# Substitutions in a nanobody directed at Spaetzle

The target was the protein Spaetzle from *Drosophila melanogaster*.

Target sequence: VGGSDERFLCRSIRKLVYPKKGLRADDTWQLIVNNDEYKQAIQIEECEGADQPCDFAANFPQSYNPICKQHYTQQTLASIKSDGELDVVQNSFKIPSCCKCALKTGLEHHHHHH

Starting nanobody, numbered sequentially along the chain: QVQLVESGGGLVQAGGSLRLSCAASGFTSNNRIVYWYRQAPGKEREWVAAIYVPVGEARYADSVKGRFTISRDNAKNTVYLQMNSLKPEDTAVYYCNVLKIRGPLKTDNYWGQGTQVTVSA

Nothing was assayed, and all structures and effects on binding are computed predictions.

## Y35R/T107R

Binder Y35, in CDR1, hydrogen-bonded to the backbone of target L86, while T107, in CDR3, had no steady contact. The double substitution was expected to strengthen the complex, and the variant became the template for further changes. Both arginines formed salt bridges with target D87. R35 also bonded to the target backbone at E85 and L86, and R107 at V88. Long, positively charged hydrogen-bond donors probably suited this acidic stretch.

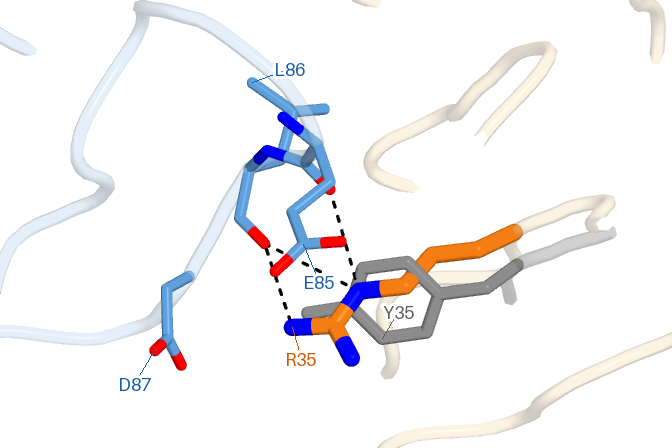
Y35R beside target E85, L86 and D87, with the old side chain gray, the new one orange and target residues blue. Here and below, any dashes link polar atoms that lie close in one sampled model; a bond that most other predictions lack is treated as absent in the text.

## I33Q/Y52V/L99D

Binder I33 (CDR1) lay against target L86 and D87, Y52 (CDR2) rested on I80, and L99 (CDR3) grazed D87 and V88. The variant was predicted to bind far more weakly than the template. Q33 and V52 both reached target I80 and L86, but the nanobody shifted and its N31 lost target N35. Reduced hydrophobic bulk, or a new carboxylate near an acidic surface, may have been responsible.

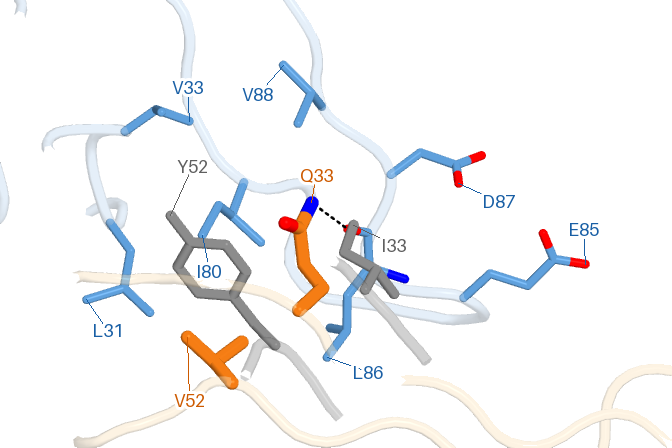
I33Q and Y52V with target L31, I80, L86 and D87.

## R59S

Binder R59, in CDR2, bonded to the backbone of target S82 and touched S82 and L86. With serine, predicted binding was essentially unchanged, and the template was kept. S59 still touched target L86 and bonded to the G84 backbone instead, suggesting that this contact needed no positive charge.

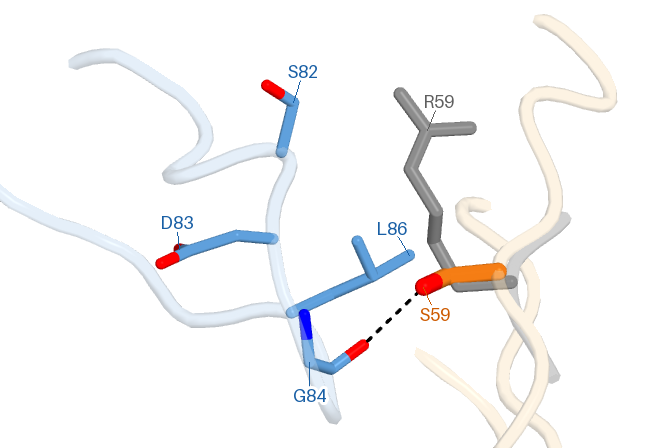
R59S with target S82, G84 and L86.

## I33Y/Y52A/L105V

Binder I33 and Y52 covered target L86, D87 and I80, while L105, in CDR3, brushed Q90. These substitutions yielded a much looser predicted grip. Y33 took up target I80 and L86, but A52 scarcely reached the target and V105 had no steady contact. Binder R35 also lost its salt bridge to target D87. A ring at position 33 apparently could not replace the one at 52, although the three effects were not separated.

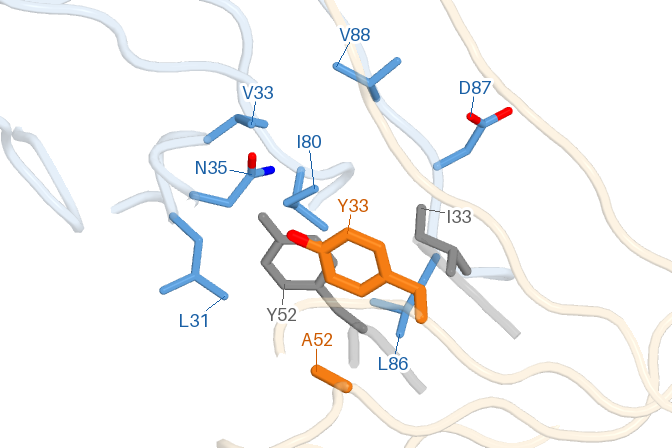
I33Y and Y52A with target I80, L86 and D87.

## L105P

Binder L105 made only glancing contact with target Q90. Proline was expected to strengthen the complex and was carried forward. P105 settled against target V89 and Q90, and the neighboring binder P104 gained V33 and A78. Consecutive prolines restrict a backbone and may have held CDR3 in a shape that fitted these strands.

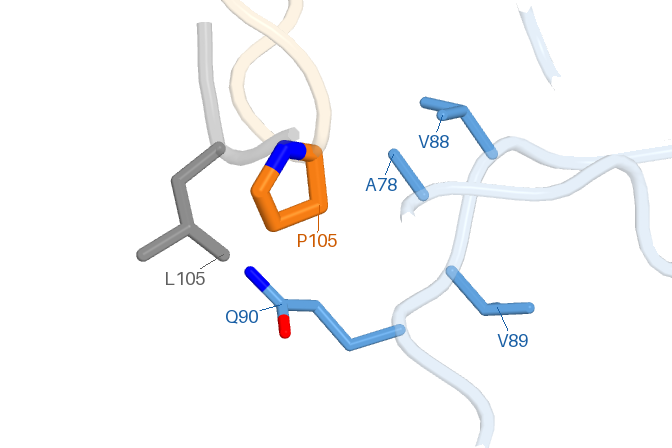
L105P with target A78, V88, V89 and Q90.

## R59Q/G103T

Binder R59 contacted target S82 and L86, and G103, in CDR3, skimmed Y38. The variant was comparable to the template in predicted binding and was not adopted. Q59 preserved the bond to the target S82 backbone, while T103 still only skimmed Y38. Position 59 again appeared content with a neutral polar residue.

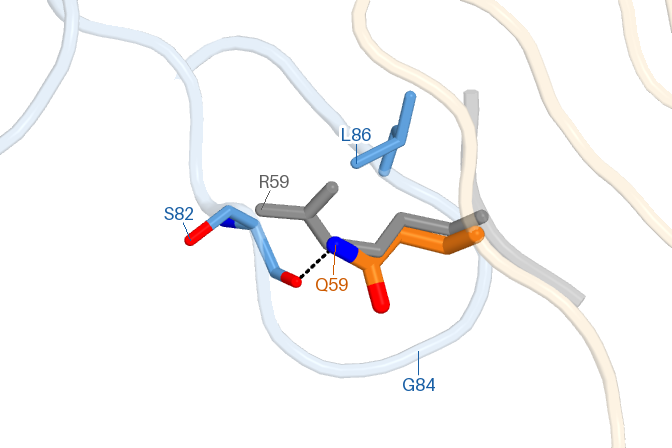
R59Q with target S82, G84 and L86.

## A50P/P105T

Binder A50, in CDR2, lay against target E85 and L86, and P105 against V89 and Q90. The variant showed reduced binding in the prediction. P50 kept alanine's contacts, but T105 barely reached target Q90, and binder P104 lost V33 and A78. This undid the earlier gains in CDR3, consistent with a shaping role for P105, though proline could also have strained the strand at position 50.

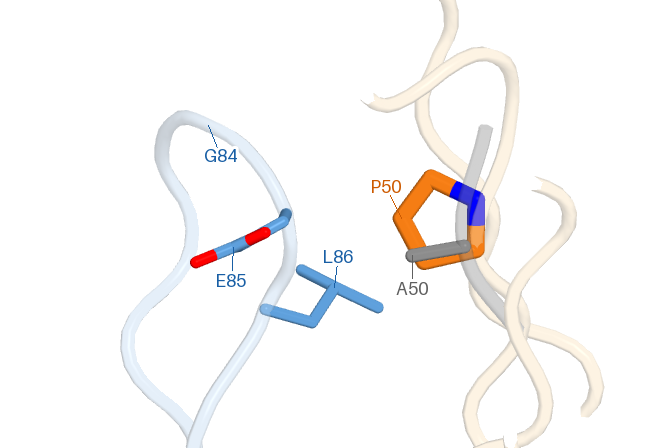
A50P with target G84, E85 and L86.

## P54D/L99I/G103T

Binder P54, in CDR2, lightly touched target N35, L99 lay against D87, and G103 skimmed Y38. Together the substitutions gave a firmer predicted grip, and all three entered the template. D54 formed a salt bridge with target K20 and pressed against N35. T103 now rested on target Y38, while I99 drew back from D87. The new charge pair was a plausible cause, but it was not tested alone.

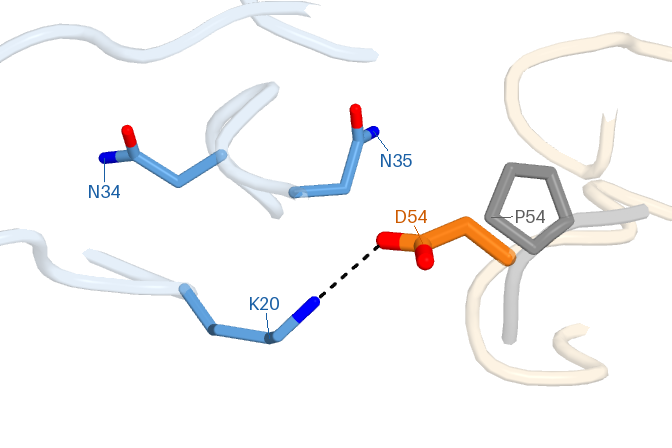
P54D with target K20, N34 and N35.

## S29A/I51K

Binder S29, in CDR1, hydrogen-bonded to target E37, while I51, in CDR2, hardly touched L86. The pair was expected to weaken the complex greatly. A29, lacking a hydroxyl, lost target E37, and K51 gained nothing. Position 51 usually faces into a nanobody's core, so a lysine there may have done harm that the contacts did not reveal.

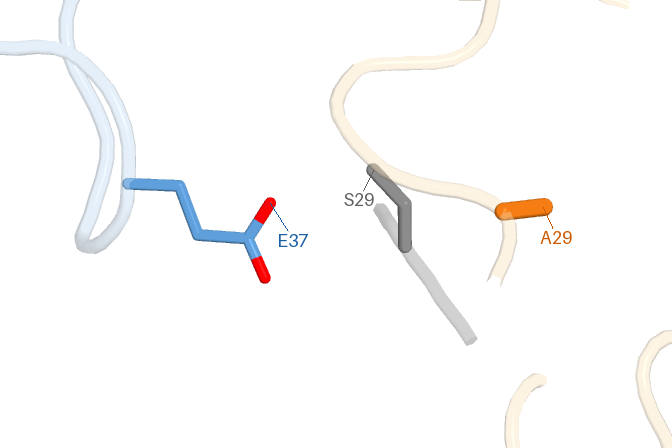
S29A with target E37.

## S29G/N30L/Y52L

Binder S29 and the backbone of N30, also in CDR1, both bonded to target E37, while Y52 rested on I80. This variant was a weaker predicted binder than the template. Neither G29 nor L30 held the target, although binder T28 picked up E37. L52 reached target I80 and L86, yet binder D54 lost its salt bridge to K20. Changes in either loop could have accounted for the decline.

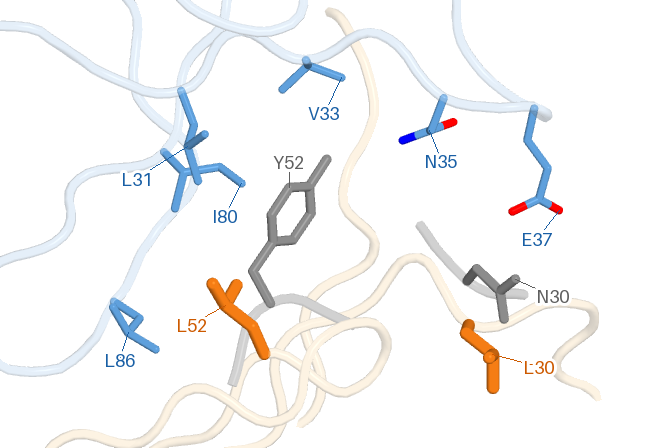
Y52L and N30L with target E37, I80 and L86.

## S29N/V55L/P105S

Binder S29 bonded to target E37, V55 in CDR2 lay against L31, and P105 by now only brushed Q90. The variant showed sharply reduced predicted binding. N29 kept the bond, L55 touched both target K20 and L31, and S105 had no steady contact. These modest changes did not explain so large a drop, though the loss of proline may have loosened CDR3.

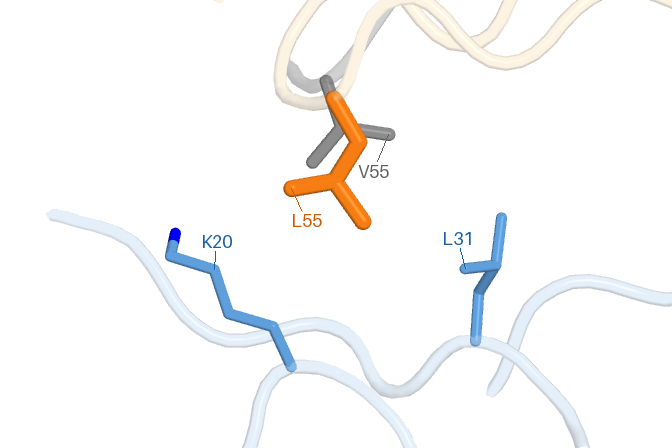
V55L with target K20 and L31.

## N31P

Binder N31, in CDR1, hydrogen-bonded to target N35 and nestled against N35 and E37. Proline yielded a binder predicted to hold the target far less firmly. P31 made no steady contact, and the bonds from binder S29 to target E37 and from R35 to the E85 backbone also disappeared. Proline cannot donate a hydrogen bond, and its ring probably distorted CDR1 as well.

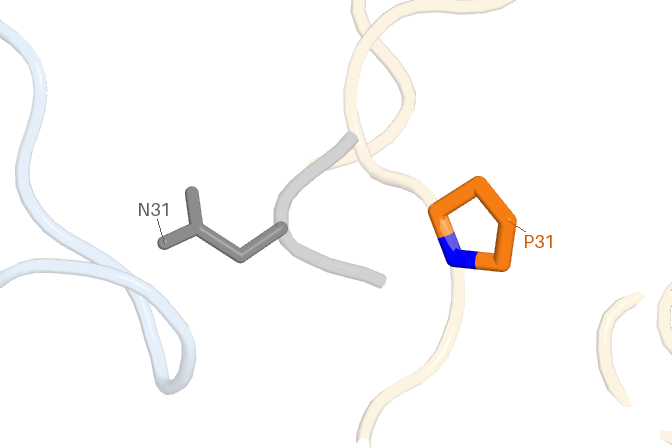
N31P, with the old binder laid onto the new pose and no target residue close enough to be drawn.

## N31Y/Y52E

Binder N31 contacted target N35 and E37, and Y52 covered I80. The two substitutions were expected to weaken the complex severely. Y31 stayed against both target residues but lost the hydrogen bond, while E52 barely reached I80 and L86. Each site seemed mismatched, with a bulky ring on a polar loop and a charge beside a hydrophobic patch.

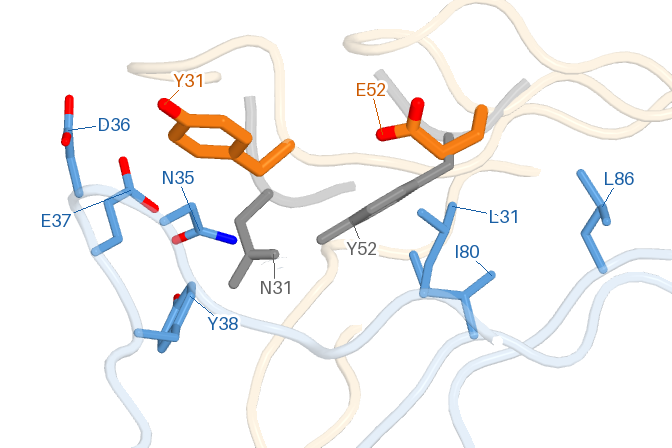
N31Y and Y52E with target N35, E37, I80 and L86.

## R35Y

Binder R35 paired with target D87 and bonded to the backbone at E85 and L86. Restoring tyrosine gave a weaker predicted binder than the template. Y35 still touched target E85 and bonded to L86, but the salt bridge and the E85 backbone bond were gone. This single reversion showed that R35 contributed in its own right, probably through its charge and additional donors.

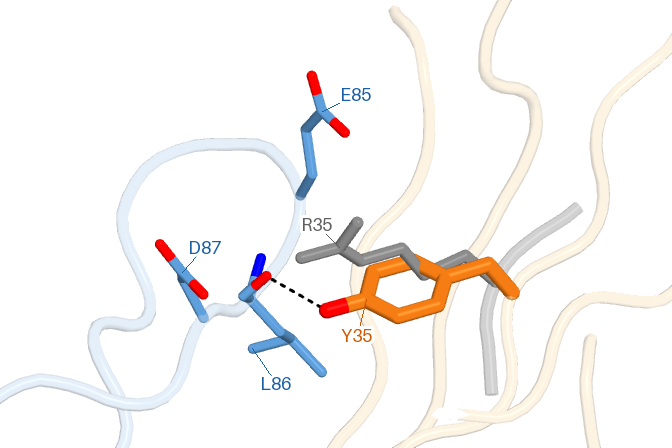
R35Y with target E85, L86 and D87.

## Y52N

The ring of binder Y52 rested on target I80. The asparagine variant showed reduced predicted binding. N52 only grazed target I80 and L86, and binder D54 lost K20 and N35. The tyrosine may therefore have both covered hydrophobic surface and positioned CDR2, a reading consistent with the decline of every variant that replaced it.

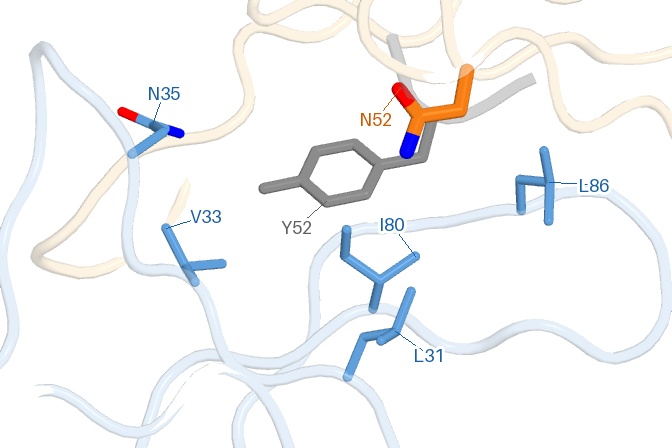
Y52N with target I80 and L86.

## P104T/R107Y

In CDR3, binder P104 fitted against target Y38, A78 and V88, and R107 paired with D87. The substitutions yielded a looser predicted grip and were not kept. T104 barely met target Y38, and Y107 barely met D87. A nonpolar contact and a salt bridge were lost together, so either could have caused the decline.

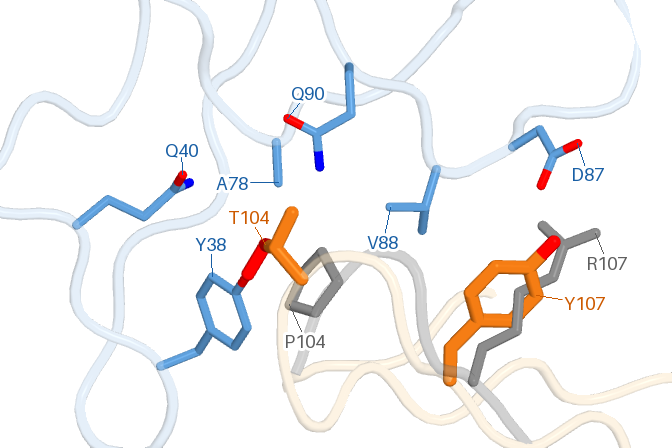
P104T and R107Y with target Y38, A78, D87 and V88.

## The resulting design

The best design carried Y35R/P54D/L99I/G103T/L105P/T107R. It was predicted to bind far better than the starting nanobody, with moderate confidence in the modelled interface.

Final sequence: QVQLVESGGGLVQAGGSLRLSCAASGFTSNNRIVRWYRQAPGKEREWVAAIYVDVGEARYADSVKGRFTISRDNAKNTVYLQMNSLKPEDTAVYYCNVIKIRTPPKRDNYWGQGTQVTVSA

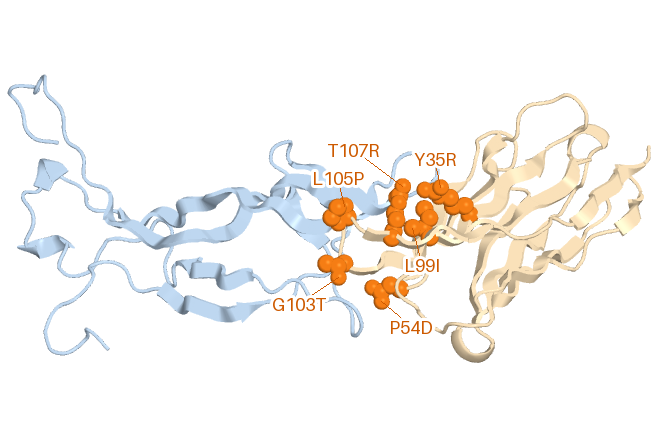
The final complex, with the target pale blue, the binder pale orange and side chains that differ from the start as orange spheres.

## What the target favors

The predictions favored positive charge facing the target's acidic E85–D87 stretch, supplied by binder R35 and R107, and an acidic residue at binder position 54 facing target K20. Only R35 was tested alone. The target's N35–E37 loop suited compact hydrogen-bonding residues, particularly binder N31 and, less certainly, S29.

On the nonpolar surfaces, the models favored the aromatic binder Y52 over target I80, binder I33 against target L86, and binder P104 against target Y38, A78 and V88, with P105 probably shaping that loop. Binder position 59 tolerated serine or glutamine.

The predictions argued against proline at binder position 31, tyrosine at 35 and small or polar replacements at 52. On the less direct evidence of combined substitutions, they also disfavored a bulky ring at 31, lysine at 51 and removing either CDR3 proline.